Target, a nucleoside 2-deoxyribosyltransferase-like protein from Paenibacillus: MLSVIVLGFRMEDVVNIPEIAWAFPDTSASSSLSGREYALIVDKMVDQADVVLVNLQRTGFSCTEVVVMHQAFKQHKFILGVGVQASEPLIDSFVSKQVVELSSAIQHMQKHYMLISQS

Starting minibinder: MSYEEAEELALEIARLLIRLYALGYRAAVYEDDKYYYARVQNLRTREIIVVEAASEAEFLREKRRLREELRRLLRRQ

Folding the sequences together gives this model.
């Protein structure tokens, strides 16, 4: 099962695909979690992720999103950007591949990604 | 490079990855007509091997590099 972190899209923007586990760092926050506990959950999400799917068609990124992208970049995770160009040069430097729209990104993950792993 | 040689290389990489999977590695391979990416991680040590080609001209070189790295990992086991 492919583990995908989603940045800048909502859960209703993606479709349910049996081979893909979608993760949304923004919705993982809870009033019962301290900021430190949330940070540890985000670290685990990045560690387990195969792909980071990021919406580049926007001008602002949250601290969580930048941390996720940077950690994924340092771990050599595949970062798939949706959009033509990000407004931030550093964010562009993290991105492995860009596609024009979300439906194309989903097709690329379904058709061109092969995962060999111990589950 | 012939089509048969490219297929043989891809099959060899897949066999090496299957062996490493049994030894506790996680590997992900992405390939389309313009981009090649492979990431192989030892889940115990967290060591990572990554190859990446942003043009088709580099695919064979990067796949050969990956094969040699995977062979080296297996020799260390």
């Amino acid at each position: 099962m492919l583990s995908v972190i989603v940045l800048g899209f909502r859960m209703e923007d993606v479709v349910n695909i049996p081979e893909i586990a979608w993760a949304f760092p923004d919705t993982s926050a809870s009033s019962s979690l301290s900021g430190r506990e949330y940070a540890l959950i985000v670290d685990k999400m990045v560690d387990q992720a195969d792909v980071v799917l990021v919406n580049l068609q926007r001008t602002g990124f949250s601290c969580t999103e930048v941390v996720v992208m940077h950690q994924a970049f340092k771990q050599h995770k595949f970062i798939l950007g949706v959009g033509v160009q990000a407004s931030e040069p550093l964010i562009d430097s993290f991105v492995s591949k860009q596609v024009v729209e979300l439906s194309s990104a989903i097709q690329h993950m379904q058709k061109h990604y092969m995962l060999i792993s111990q589950s | 490079m012939s089509y048969e040689e490219a297929e043989e290389l891809a099959l060899e990489i897949a066999r090496l990855l299957i062996r490493l999977y049994a030894l506790g590695y996680r590997a992900a391979v992405y390939e389309d007509d313009k981009y090649y990416y492979a990431r192989v991680q030892n889940l115990r040590t967290r060591e990572i091997i990554v190859v990446e080609a942003a043009s088709e001209a580099e695919f064979l070189r990067e796949k050969r590099r990956l094969r040699e790295e995977l062979r080296r990992l297996l020799r260390r086991q």

The binder's first strand paired with the target's backbone from His112 to Ile116, while its first helix lay against the target's tail. Its other two strands reached target residues Gln75 to Phe78. Nothing was measured in a lab: all structures and outcomes were computed. Each step was compared with the parent, the best design up to that point.

## Step 1: Glu52

The binder received arginine in place of Glu52, a third-strand residue that grazed target Ser96. The variant scored far below the parent and could not be placed reliably on the target. Charge reversal may have been unfavorable at a site containing Lys77 and Lys97.

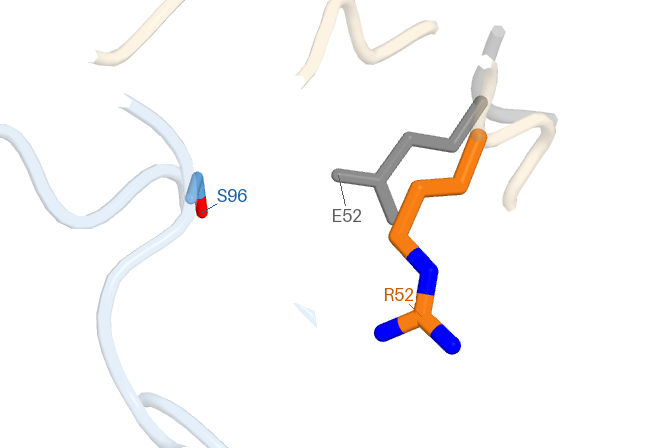
Arginine (orange) in place of Glu52 (gray), overlaid on the parent's pose, with target Ser96 in blue. Here and below, any dashes link polar atoms that lie close in one sampled model; the text follows the consensus of the predictions, so the two can differ.

## Step 2: Tyr30

Phenylalanine went in place of Tyr30, which sat on the first strand against target Phe78, Lys97, His108, His112 and Tyr113. The predicted effect was neutral. The new ring kept those neighbors, suggesting that the hydroxyl was dispensable.

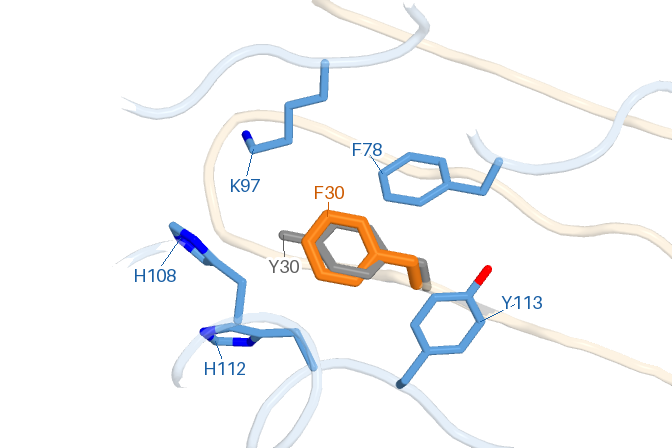
Phenylalanine in place of Tyr30, among target Phe78, Lys97, His108, His112 and Tyr113.

## Step 3: Asp32

Next came glutamate in place of Asp32, which formed a salt bridge with target Lys97 and touched His112. The variant scored level with the parent. The bridge survived, and new hydrogen bonds to His108 perhaps offset those that binder Glu31 lost with His112.

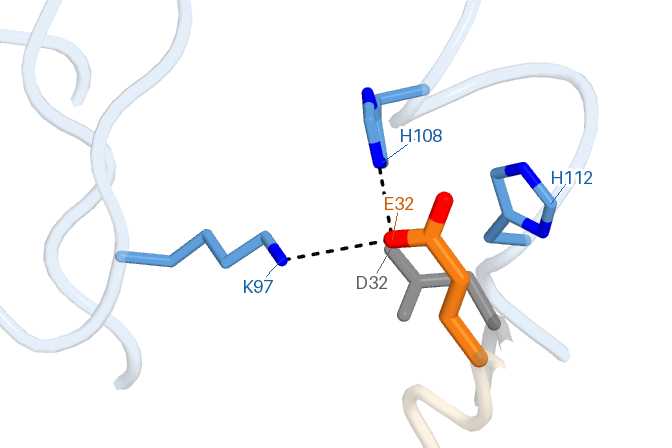
Glutamate in place of Asp32, near target Lys97, His108 and His112.

## Step 4: Ala28

This step put glycine in place of Ala28, whose methyl group rested on target Tyr113. The modelled interaction got much weaker, with no dependable binding arrangement. Glycine probably both removed the packing and loosened the pairing strand.

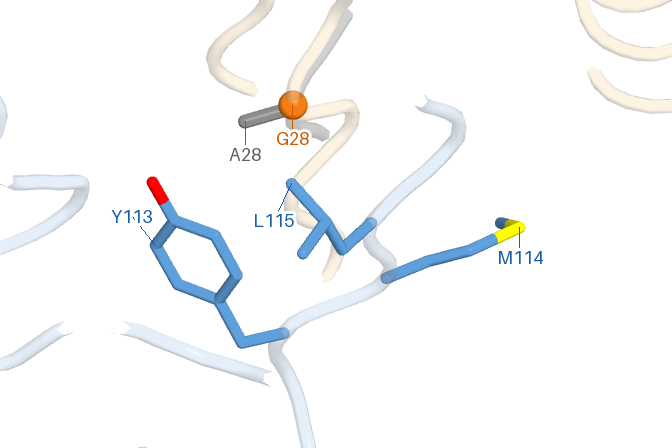
Glycine in place of Ala28, overlaid on the parent's pose beside target Tyr113, Met114 and Leu115.

## Step 5: Tyr30 and Glu52

The binder took histidine in place of Tyr30, amid the target's aromatic cluster, and leucine in place of Glu52, at the edge of target Ser96. The predicted effect was strongly negative, and the pose became uncertain. A more polar ring or the lost negative charge could have been responsible.

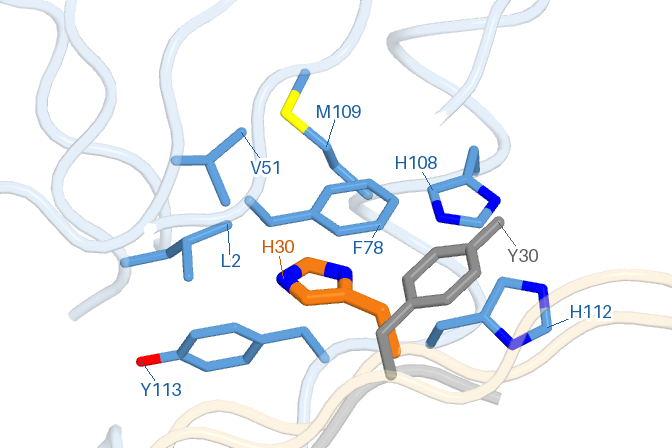
Histidine in place of Tyr30, near target Phe78, His108, His112 and Tyr113.

## Step 6: Ile18 and Tyr37

Glutamate went in place of Ile18, a first-helix residue with no lasting target contact, and tryptophan in place of Tyr37. That second-strand tyrosine lay on target Phe78 and hydrogen-bonded to the backbone of His76 and Phe78.

The pair scored far above the parent and was carried forward. Trp37 gave up those hydrogen bonds but covered target Lys77, Phe78 and Tyr113, while Glu18 only brushed Ile116. Binder Ala28 also reached Leu115, and Tyr30 hydrogen-bonded to His108. The broader ring was a plausible source of the gain, though neither substitution was tested alone.

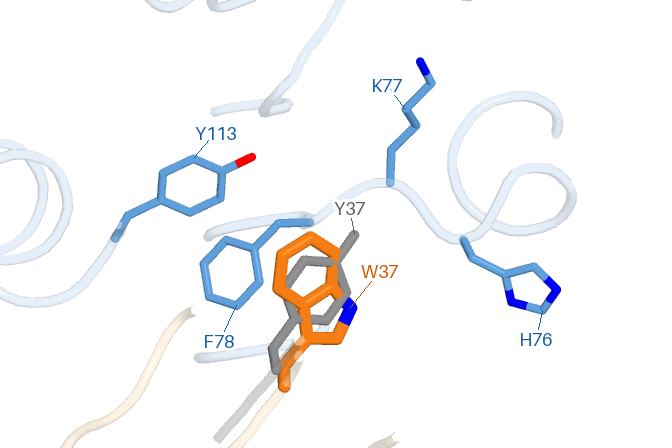
Tryptophan in place of Tyr37, with target His76, Lys77, Phe78 and Tyr113.

## Step 7: Val29

Alanine went in place of Val29, which paired backbone to backbone with target Met114. The modelled interaction became much weaker. That hydrogen bond remained, so the contacts did not explain the drop. Valine's greater preference for strands may have mattered.

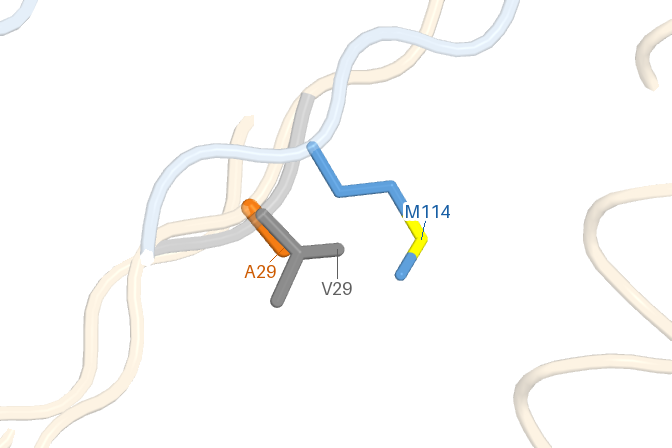
Alanine in place of Val29, opposite target Met114.

## Step 8: Tyr30

The substitution was serine in place of Tyr30, which now lay against target Phe78, His112 and Tyr113 and hydrogen-bonded to His108. It scored far below the parent. Serine kept the hydrogen bond and the Phe78 contact but no longer reached His112 or Tyr113, and binder Arg26 and Ala28 lost Leu115. Together with the phenylalanine result, this suggested that the large ring mattered more than the hydroxyl.

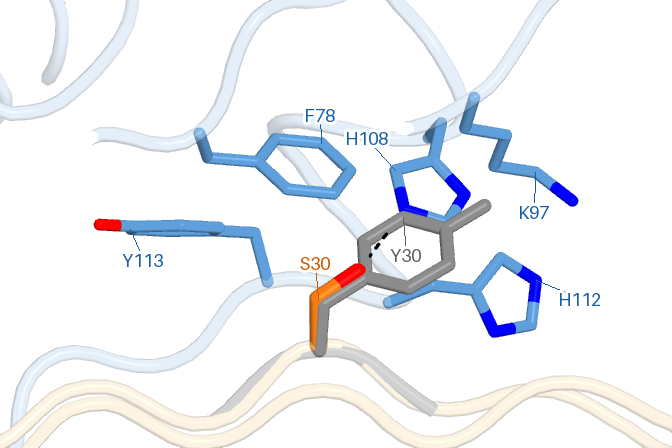
Serine in place of Tyr30, with target Phe78, His108, His112 and Tyr113.

## Step 9: Ala14

The first helix received isoleucine in place of Ala14, which had no persistent contact with the target. The predicted effect was positive, and this design became the parent. Ile14 reached target Met114, probably burying nonpolar surface that alanine was too short to cover.

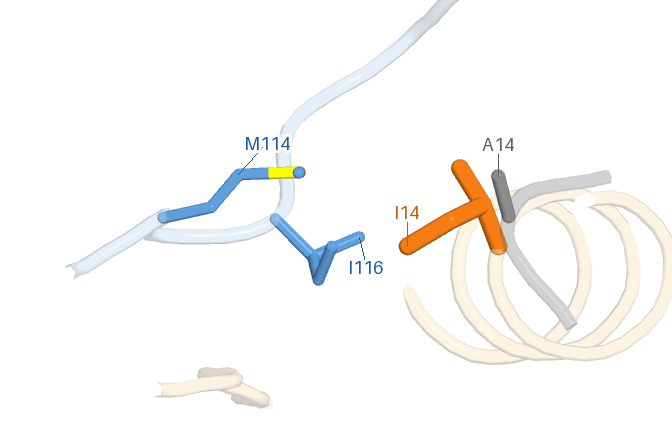
Isoleucine in place of Ala14, near target Met114 and Ile116.

## Step 10: Ile14

Leucine then went in place of Ile14, the helix's contact with target Met114. The modelled interaction was essentially unchanged, so isoleucine stayed. Leucine made the same contact, suggesting that nonpolar bulk counted for more than the branching pattern.

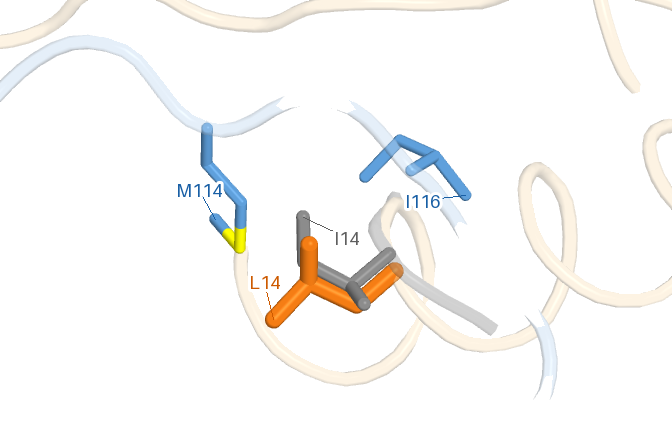
Leucine in place of Ile14, near target Met114 and Ile116.

## Step 11: Ile14

This step put glutamate in place of Ile14, again changing the partner of target Met114. The variant scored far below the parent. Glutamate hardly reached the methionine, and binder Ala28 lost target Leu115. A carboxylate, which is costly to shield from water, likely suited this greasy patch poorly.

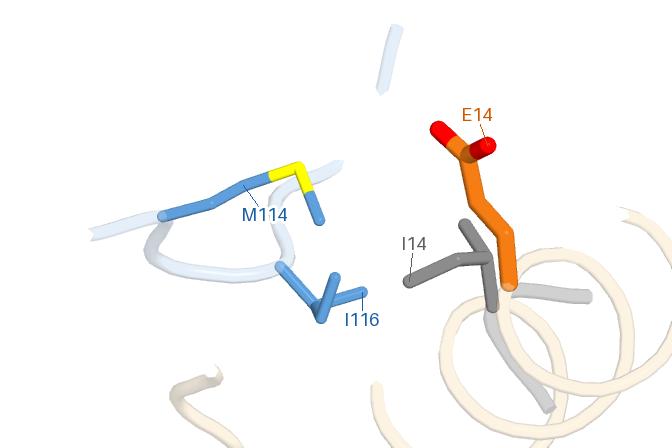
Glutamate in place of Ile14, near target Met114 and Ile116.

## Step 12: Val29 and Arg39

Arginine went in place of Val29, the backbone partner of target Met114, and glycine in place of Arg39. That second-strand arginine hydrogen-bonded to the backbone of target Gln75 and lay along His76 and the like-charged Lys77.

The predicted effect was strongly negative, and no trustworthy pose emerged. Losing valine could have unsettled the pairing strand, while glycine removed a contacting side chain, but their effects could not be separated.

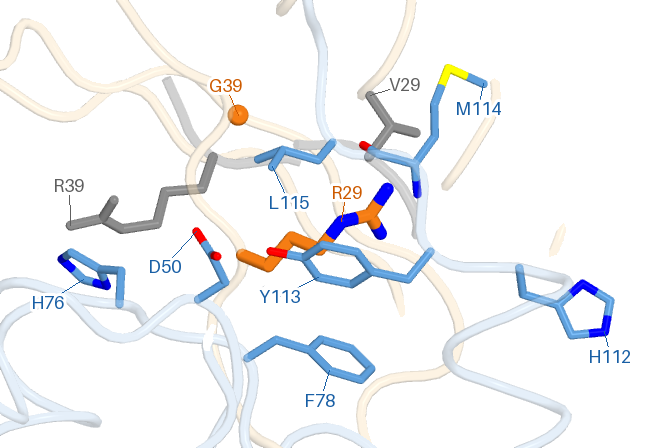
Arginine in place of Val29 and glycine in place of Arg39, overlaid on the parent's pose near target His76 and Met114.

## Step 13: Val51

The third strand took glycine in place of Val51, which had no regular target contact. The modelled interaction got stronger, and the substitution was kept. Gly51 only skimmed target His76, but binder Trp37 now lay against that histidine and hydrogen-bonded to it, including to its backbone. The benefit was probably indirect, with the sheet settling differently around the tryptophan.

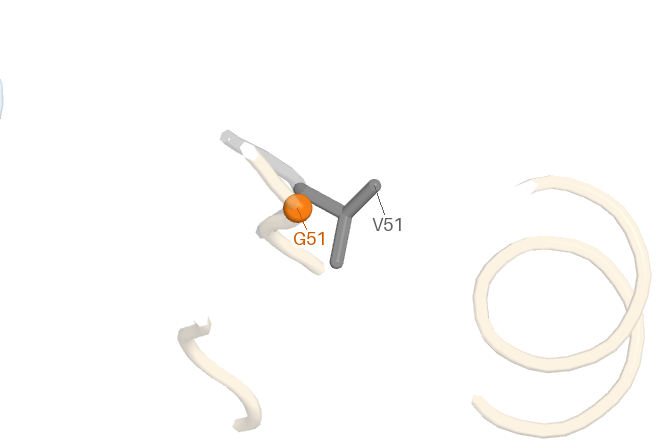
Glycine in place of Val51, with no target residue close enough to draw.

## Step 14: Glu18 and Ala27

The binder received tyrosine in place of Glu18, which touched target Ser119, and tyrosine in place of Ala27, which met target Ile116 through both backbone pairing and packing. The design scored far below the parent, and its position on the target was unresolved. A bulky ring at 27 may have crowded the strand pairing, although position 18 could also have contributed.

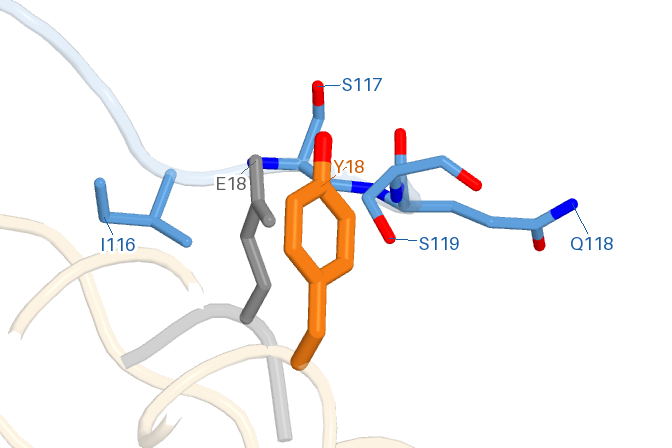
Tyrosine in place of Glu18, overlaid on the parent's pose beside target Ile116 to Ser119.

## Step 15: Glu31

Glutamine went in place of Glu31, whose backbone hydrogen-bonded to target His112. The predicted effect was negligible, and the parent stayed. The same bonds formed, presumably because they did not depend on the side chain's charge.

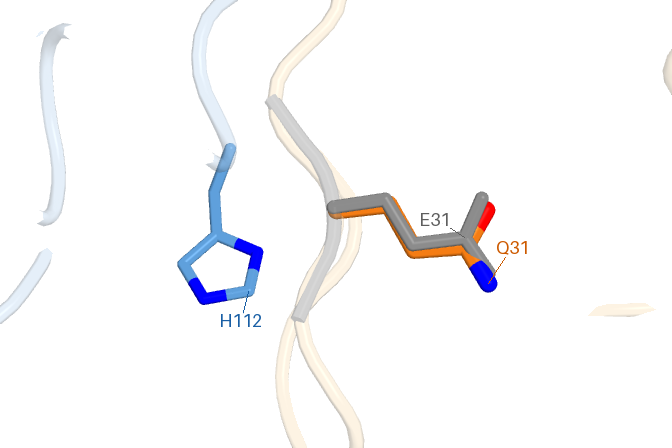
Glutamine in place of Glu31, beside target His112.

## Step 16: Ala28 and Trp37

Serine went in place of Ala28, which touched target Tyr113 and Leu115, and isoleucine in place of Trp37, which spanned target His76, Lys77, Phe78 and Tyr113. The modelled interaction got weaker.

Ser28 kept its packing and added a hydrogen bond to Tyr113, whereas Ile37 only grazed His76 and Phe78. Binder Arg46 gained a salt bridge with target Asp47, but Arg39 and Glu52 lost His76, and Ile14 lost Met114. The missing indole seemed the likelier cause, though the substitutions were only tested together.

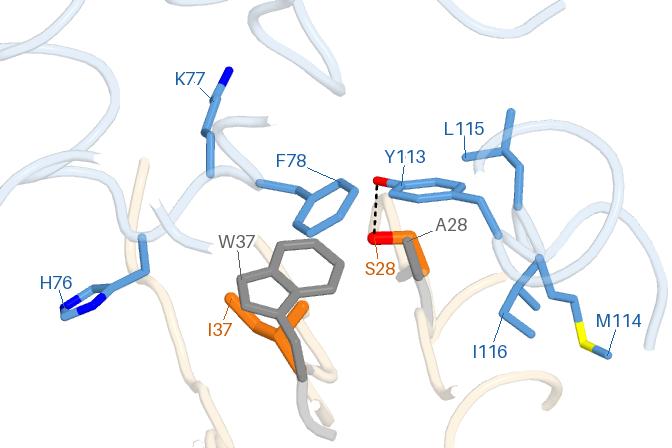
Serine in place of Ala28 and isoleucine in place of Trp37, with target His76, Phe78, Tyr113 and Leu115.

## Step 17: Arg46

The third strand received isoleucine in place of Arg46, which made only glancing contact with target Asp47. The variant scored far below the parent and had no well-defined pose. So slight a contact hardly explained this, though attraction between the opposite charges may have helped orient the binder.

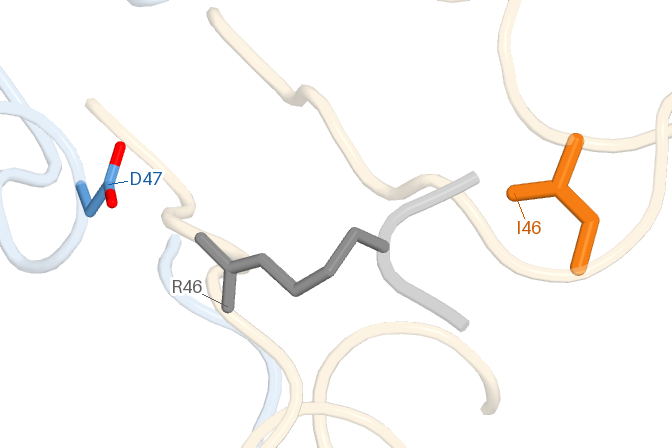
Isoleucine in place of Arg46, overlaid on the parent's pose near target Asp47.

## The resulting design

The best design came from step 13 and carried Ile14, Glu18, Trp37 and Gly51. It scored far above the start, with a confidently predicted interface.

Its sequence: MSYEEAEELALEIIRLLERLYALGYRAAVYEDDKYYWARVQNLRTREIIVGEAASEAEFLREKRRLREELRRLLRRQ

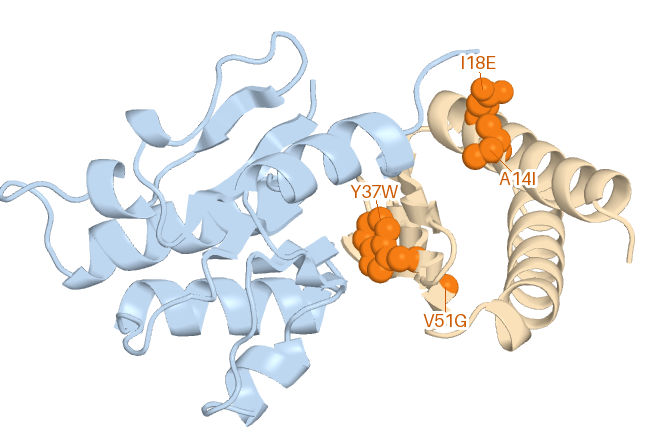
The final complex, with the target pale blue, the binder pale orange and the changed side chains as orange spheres.

The predictions favored a binder strand paired with target His112, Met114 and Ile116, with small residues at binder positions 27 and 28 and valine at 29. Around target Phe78 and Tyr113 they favored large aromatics: tyrosine or phenylalanine at 30, and tryptophan at 37, a choice tested only in paired substitutions. Target Met114 was best served by isoleucine or leucine at 14, and glycine beat valine at 51.

At the rim, the best design kept binder Arg26 against target Asp50 and an acidic residue at 32 against Lys97, while position 31 accepted glutamate or glutamine. The predictions argued against glycine at 28, alanine at 29, serine at 30 and glutamate at 14. They also disfavored arginine at 52 and isoleucine at 46, even though the original residues there made little direct contact.